Client: A glycine in one strand of my target makes a backbone-to-backbone hydrogen bond with my antibody. What changes should I consider around that site?

The target is 5-hydroxyisourate hydrolase from Candidatus Pelagibacterales: MSNGYLTTHVLDIYNGTPGKGIKGEIYIIENNKKNKIKEFNLNNEGRSESPILNKEEFRIGKYELVFYCGEYFKKFTNIKEPFFIDDVIIRFGINDTDQHYHVPLLVSPWSYSTYRGS

The starting Fv is: VH: QVQLPESGPRLVKPSETLSLTCSVSGESIGKSISLWTWIRQHPGKGLEWIGNILNLNMIHYSPSLKTRLTISIDTSKNQFYLRLNSATAADTAVYYCARVPLRELPKKRYVFIMDVWGQGTTVTVSS VL: DIVMTQSPLSLPVTPGEPASISCRSSQSLLHSNGFTYLDWYLQKPGQSPQLLIYLASNRFSGVPDRFSGSGSGTYFTLKISRVEAEDVGVYYCMQSLQLPYTFGQGTKVEIK

Co-folded model of the target and the binder:
Amino acid sequence: MSNGYLTTHVLDIYNGTPGKGIKGEIYIIENNKKNKIKEFNLNNEGRSESPILNKEEFRIGKYELVFYCGEYFKKFTNIKEPFFIDDVIIRFGINDTDQHYHVPLLVSPWSYSTYRGS
Amino acid sequence: QVQLPESGPRLVKPSETLSLTCSVSGESIGKSISLWTWIRQHPGKGLEWIGNILNLNMIHYSPSLKTRLTISIDTSKNQFYLRLNSATAADTAVYYCARVPLRELPKKRYVFIMDVWGQGTTVTVSS
Amino acid sequence: DIVMTQSPLSLPVTPGEPASISCRSSQSLLHSNGFTYLDWYLQKPGQSPQLLIYLASNRFSGVPDRFSGSGSGTYFTLKISRVEAEDVGVYYCMQSLQLPYTFGQGTKVEIK
């Protein structure tokens, strides 16, 4: 039984708030094709309510997270569209199902930063 | 307690590259949400922001310097760097590194605050 | 670039008396999030700058309560209610609303 899991935390560094309500999707990448696993929404703290992948979905492979930041910024800024940073796509790998994988995102209309968090 | 000693050559010849290192102690750069910042102070003048770095996707340069400027980070050495190509006498200054952490305020508000400066290192660009 | 203008540039003071330094910005420092991105620093003789006030009016940790910041829009004031000998140095305002971040020219405070 695997003991690992996948989480995320999004901070809107333009407004200085959590990225609450940002929509996300996760895909598995096989033979250079993306297959959607699920959709989710970030809670009031800018986090998923539970691990993004359940135990059956959390397996070794390549994945892609998509955060729909463009529609979020449309609601919460007066910046002229299209934004320089629109939706954010993060492709990453899981190679050990007993590890916690955390994918934080710092995002503004002008830049973003991601890394493997803890 | 976080400390940010700067190091590098004190004398640089014109047209050569000015290179400085900021060594971070008391905190891990790789685990910090901080904008690691370079600022300089010209002789008898005020302060000038040069640029900052969080990671490879979040690097900002002063527009007046950006064509000559590279800021980089090495998390394994807990250091970040300044390279300024094609140095001129106008680059003579005291160079500071500084930390700008992301602070959480009440009601889940977030702000970057420049709270720690290095002691500074003087660089002279002269023949 | 946002231009920051301080006055006075030189401020001789008598210990125990109040002091006031002003800073003007070429445009409003108020962000749509409600914060005003104006900070104050002190550079004591022979030292690097240290943070006094952030977001216009918040004292940084360890800063004595004789220091206070105020102002909005484009005009800001740093006040020292009772100047002490250790308060000598050069005071700078800085805006962090937009890149590049910019500083005022500095106000040199010294004992008469």

Consultant: That glycine is G16. Target residues take no prefix, while H: and L: mark the antibody's heavy and light chains, each numbered sequentially. All structures and binding outcomes here are computed, not measured. Each variant is compared with the current lead, initially your starting Fv.

Client: Would ordering H:Y110Q give me a better binder than I have now?

Consultant: No, a far worse one is predicted. H:Y110, in CDR-H3, supplies that bond to G16 and lies against L11, G16, T17 and P18. The glutamine variant has no reliable placement, perhaps because a flexible polar side chain cannot cover this patch as an aromatic ring does.

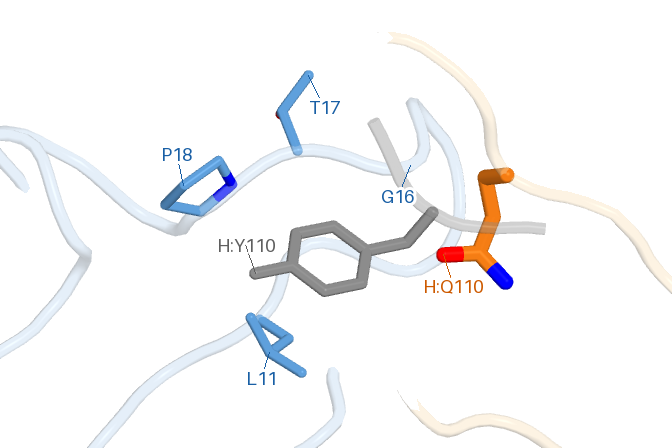
H:Y110Q overlaid on the earlier pose near L11, G16, T17 and P18, with the old side chain gray, the new one orange and target residues blue. Throughout, dashed lines are the polar contacts of just the one model drawn; the text follows the consensus of the predictions, so the two can differ.

Client: Might H:Y110P be expected to bind more poorly?

Consultant: Yes, far poorer binding is expected, and again the pose is uncertain. Proline gives up the broad ring and also lacks a backbone NH, which may disrupt the pairing with G16.

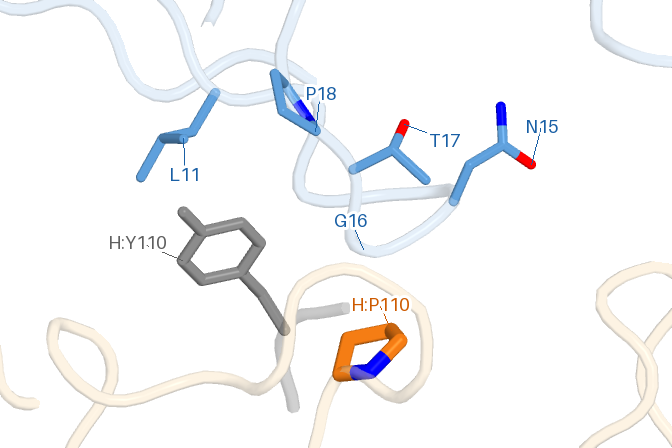
H:Y110P overlaid on the earlier pose beside L11 and N15 through P18.

Client: Quick sanity check on L:H31E: gain, loss, or wash?

Consultant: A large predicted loss. This CDR-L1 histidine rests against Y14 and hydrogen-bonds to its backbone. With glutamate, no dependable complex emerges. A negative carboxylate is probably a poor substitute for a ring beside that tyrosine.

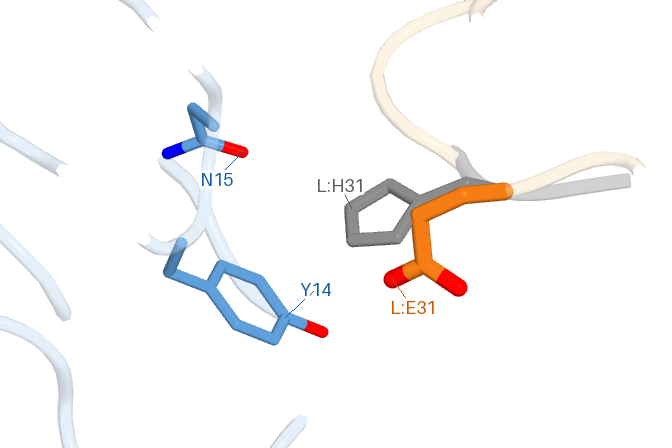
L:H31E with Y14 and N15.

Client: Any binding benefit from combining H:L35F, H:V100T, H:R103E and H:K108G?

Consultant: None. The set is predicted to be a severe liability. Of the original residues, only H:K108 in CDR-H3 has a steady target contact, against P18. Glycine removes that side chain, but the variant cannot be placed reliably, and no single change can take the blame.

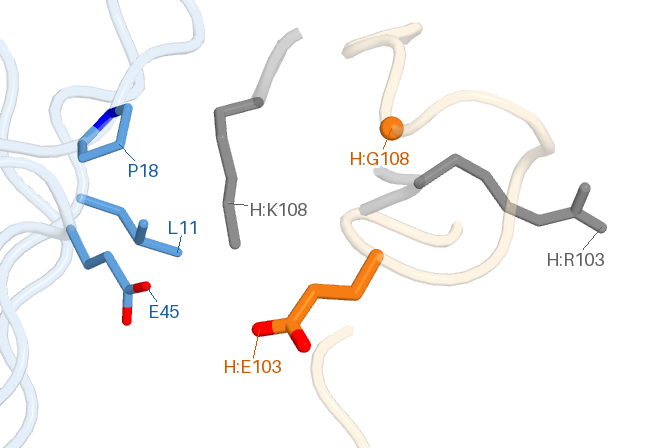
H:K108G and H:R103E overlaid on the earlier pose near L11, P18 and E45.

Client: True or false: H:L35S, H:L56P, H:E104K and H:K108N together would boost affinity.

Consultant: False; predicted affinity goes down. Again, only H:K108 starts with a steady contact, and the new pose is too uncertain to read. Serine in CDR-H1 or proline in CDR-H2 might disturb loop shape, but the contacts do not explain the result.

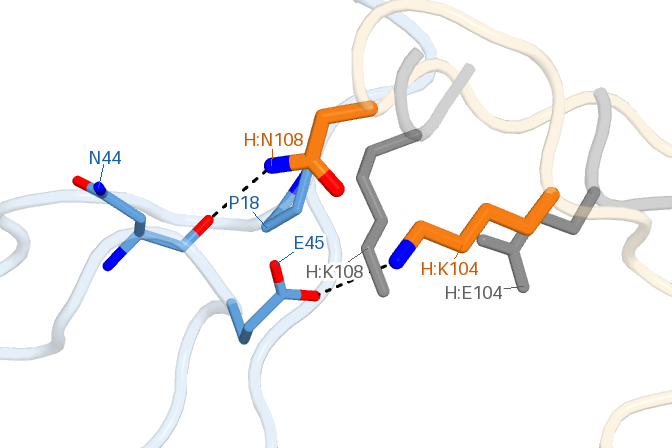
H:K108N and H:E104K with P18, N44 and E45.

Client: Would ordering just H:E104R with H:K108N get me a better binder?

Consultant: Yes, a better one is predicted. H:E104 in CDR-H3 has no steady partner, whereas arginine forms a salt bridge with E45. H:N108 keeps the P18 contact and adds hydrogen bonds to E45 and the N44 backbone. Replacing a like charge with an opposite one plausibly helps, though the two changes share the credit. Both carry into the current lead.

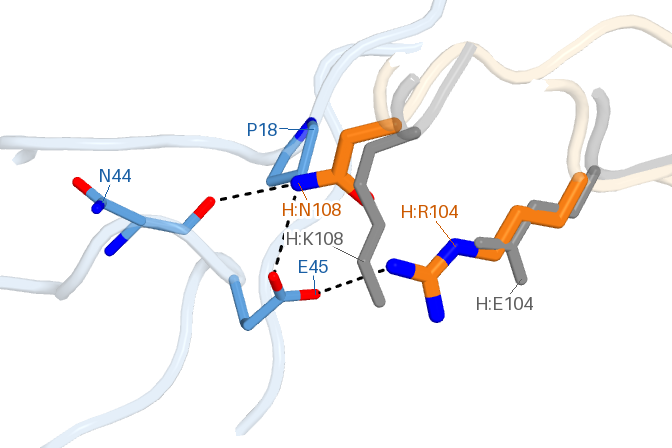
H:K108N and H:E104R with P18, N44 and E45.

Client: Might H:L54Q plus H:N57Y be expected to bind more poorly?

Consultant: Yes, it should bind less well. In CDR-H2, H:L54 only grazes L106 and S113, and H:N57 grazes Y112 and S113. Glutamine gains a hydrogen bond to S113, but tyrosine finds no lasting partner. H:N55 and H:M58 lose their S113 contacts, and L:H31 loses its bond to Y14. Despite gains by H:I33 and H:R109, the new bond seems to come at its neighbours' expense.

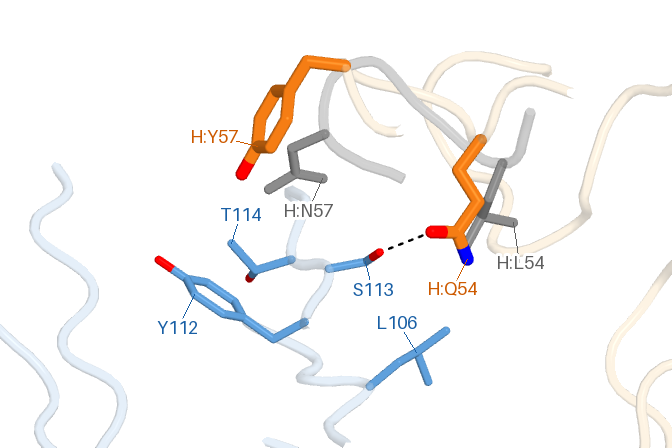
H:L54Q and H:N57Y with L106, Y112, S113 and T114.

Client: And H:I33W: gain, loss, or wash?

Consultant: A predicted gain. Isoleucine at this CDR-H1 position touches L106, while tryptophan also reaches P104 and Y115. The broad indole probably covers this nonpolar surface more fully. Elsewhere, H:R109 gains hydrogen bonds to the N15 and G16 backbone and a contact with T17. H:M58 slips from S113, H:Y110 loses its packing against G16, and L:H31 loses its Y14 bond. H:W33 joins the current lead.

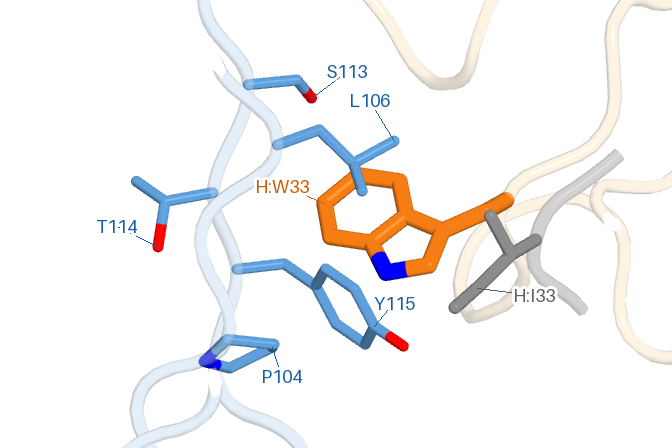
H:I33W with P104, L106, S113, T114 and Y115.

Client: Any binding benefit from H:R109P?

Consultant: None; the prediction is far worse, with no trustworthy pose. This CDR-H3 arginine bonds to the N15 and G16 backbone and leans on T17. Proline cannot donate hydrogen bonds, and it may also distort the loop right beside H:Y110.

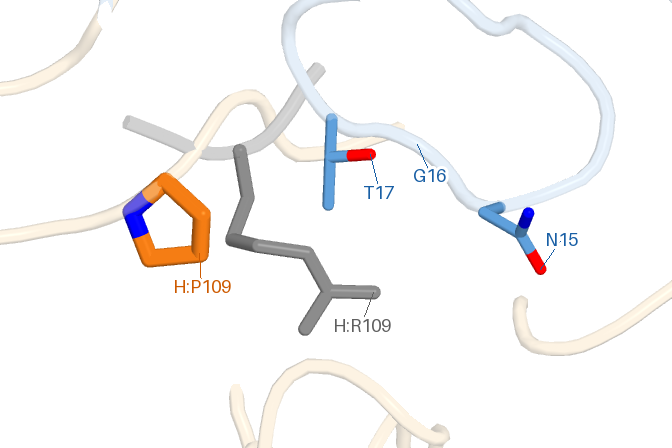
H:R109P with N15, G16 and T17.

Client: True or false: H:V100A, H:L102F, H:V111A and L:Y101A together would raise affinity.

Consultant: True, predicted affinity goes up. In CDR-H3, H:L102 touches L106, and phenylalanine extends that to L11 and I13, a hydrophobic cluster that suits a ring. The other positions have no steady target contact before or after. H:Y110 settles back against G16, while H:R109 leaves T17. Phenylalanine is the likeliest contributor, but the alanines could act indirectly. All four enter the current lead.

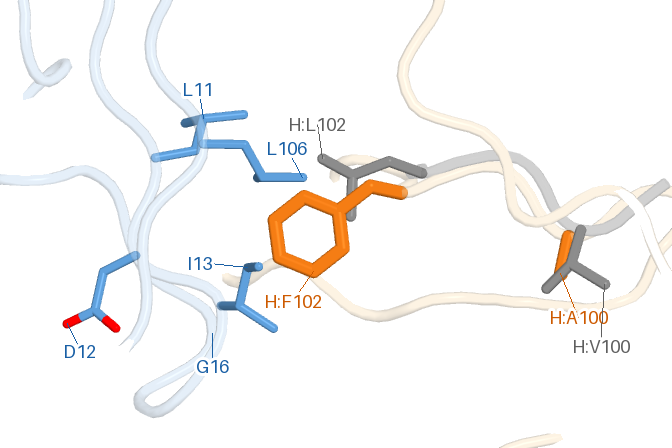
H:L102F and H:V100A with L11, D12, I13, G16 and L106.

Client: Would ordering H:R109L give me a better binder?

Consultant: No, it is expected to be far worse. Arginine's bonds to the N15 and G16 backbone disappear, and leucine merely brushes G16 and T17. L:H31, L:S32 and L:N33 also lose their hold on Y14, although H:K31 gains contact with Y115. Since both proline and leucine fare badly, this spot probably needs a side chain that donates hydrogen bonds.

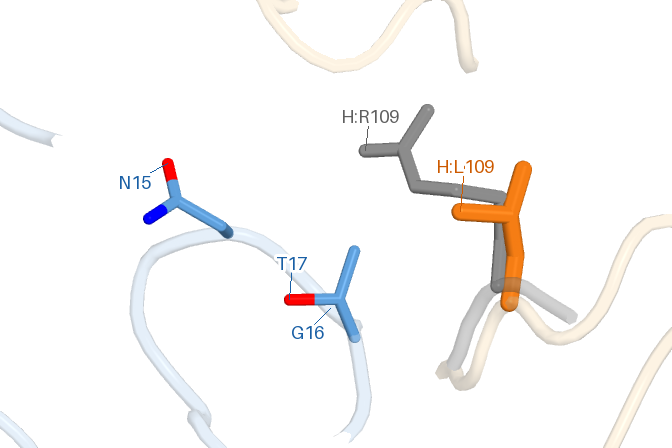
H:R109L with N15, G16 and T17.

Client: Might H:G30E bind more poorly?

Consultant: No; modelled binding is similar. Glycine and glutamate alike only skim Y115 from CDR-H1, and neighbouring H:K31 gains contact with it. This edge position seems to have room for the charge without making use of it. The current lead keeps glycine.

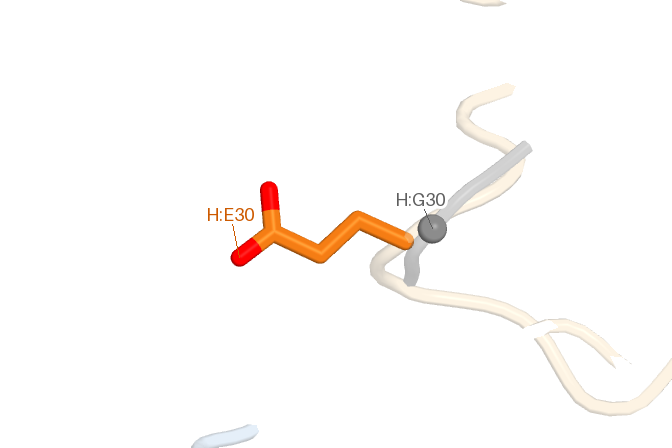
H:G30E, with no target residue near enough to be drawn.

Client: Quick check on H:Y110R with L:S32G: gain, loss, or wash?

Consultant: A heavy predicted loss. Arginine retains the backbone bond with G16 and the L11 contact, but loses tyrosine's packing against G16, T17 and P18. In CDR-L1, glycine removes serine's hydrogen bond to Y14. Either change could matter, though the result fits the earlier variants in suggesting that H:110 needs its ring.

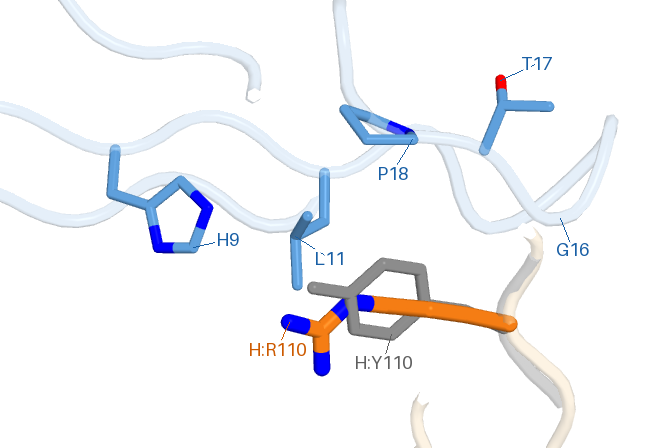
H:Y110R with H9, L11, G16, T17 and P18.

Client: Any benefit from H:N108G?

Consultant: None. It's a predicted liability. Asparagine sits against P18 and bonds to the N44 backbone, while glycine makes only glancing contact with G16, T17 and P18. As the sole change, it suggests the amide side chain is useful, though added loop flexibility may also cost something.

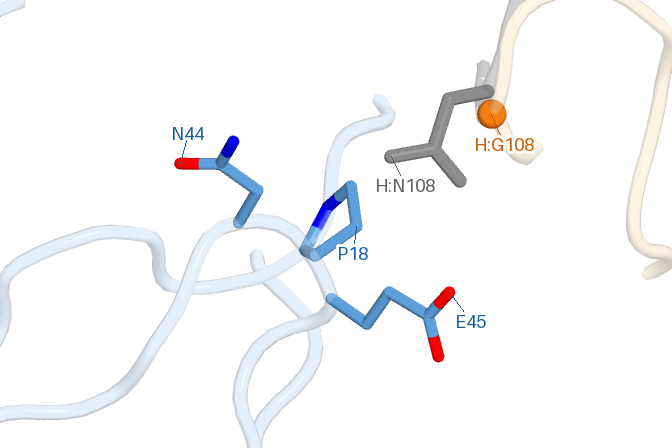
H:N108G with P18, N44 and E45.

Client: True or false: H:N57G would boost affinity.

Consultant: False; predicted affinity stays about level. In the current lead, this CDR-H2 asparagine bonds to the Y112 backbone, and glycine has no steady contact. The contacts do not show why that costs so little, though water may replace an exposed bond. Asparagine stays.

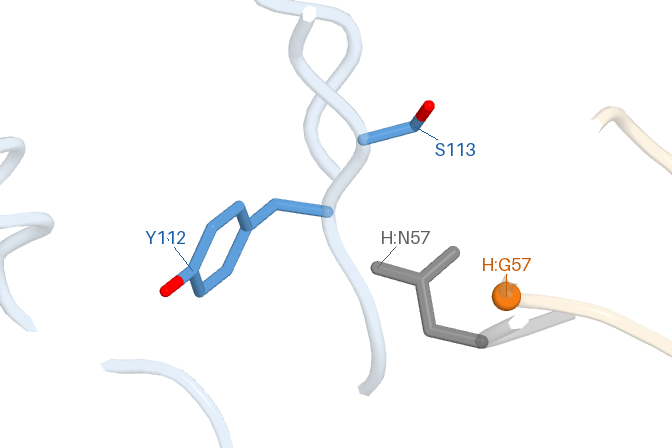
H:N57G with Y112 and S113.

Client: Would ordering H:K31Q, H:F102P, H:R104P and L:F35I together give me a better binder?

Consultant: No, the prediction is far worse, and the binding geometry is unresolved. H:K31 and L:F35 only brush Y115 and G16, respectively. The prolines remove the ring against L11, I13 and L106 and the salt bridge to E45, and may reshape CDR-H3. They are the likelier culprits, but neither is isolated.

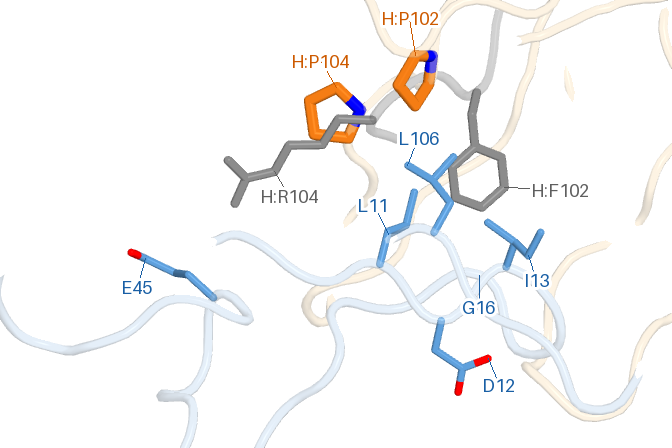
H:F102P and H:R104P with L11, D12, I13, G16, E45 and L106.

Client: Which design comes out best overall?

Consultant: The current lead, carrying H:I33W, H:V100A, H:L102F, H:E104R, H:K108N, H:V111A and L:Y101A. It is predicted to bind far better than the start, with a confidently modelled interface.

Its sequence is: VH: QVQLPESGPRLVKPSETLSLTCSVSGESIGKSWSLWTWIRQHPGKGLEWIGNILNLNMIHYSPSLKTRLTISIDTSKNQFYLRLNSATAADTAVYYCARAPFRRLPKNRYAFIMDVWGQGTTVTVSS VL: DIVMTQSPLSLPVTPGEPASISCRSSQSLLHSNGFTYLDWYLQKPGQSPQLLIYLASNRFSGVPDRFSGSGSGTYFTLKISRVEAEDVGVYYCMQSLQLPATFGQGTKVEIK

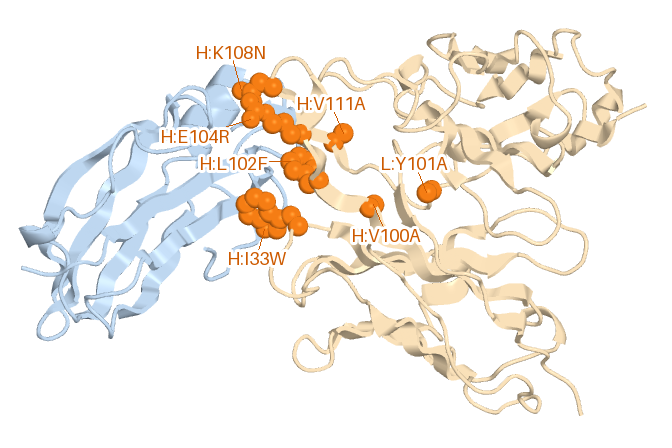
The whole final complex, with the target pale blue, the binder pale orange and side chains that differ from the start as orange spheres.

Client: So what does this target want from a binder?

Consultant: The predictions favor aromatic rings over its nonpolar surface. H:W33 covers L11, P104, L105, L106 and Y115, and H:F102 meets L11, I13 and L106. H:Y110 spans L11 and G16 through P18 while pairing backbones with G16.

Around those rings, they favor well-placed polar partners: arginine at H:109 for the N15 and G16 backbone, asparagine at H:108 for the N44 backbone, and arginine at H:104 opposite E45. Support for H:F102 and H:R104 comes only from combined changes. L:H31, L:S32 and L:N33 hold the Y14 and N15 loop through ring contact and hydrogen bonds, while H:N55 bonds to S113 and H:M58 rests on I13, S111 and Y112.

H:30 tolerates glutamate and H:57 tolerates glycine, without predicted gain. The predictions argue against proline at contacting CDR-H3 positions, losing the ring at H:110, leucine at H:109, glycine at H:108 and glutamate at L:31.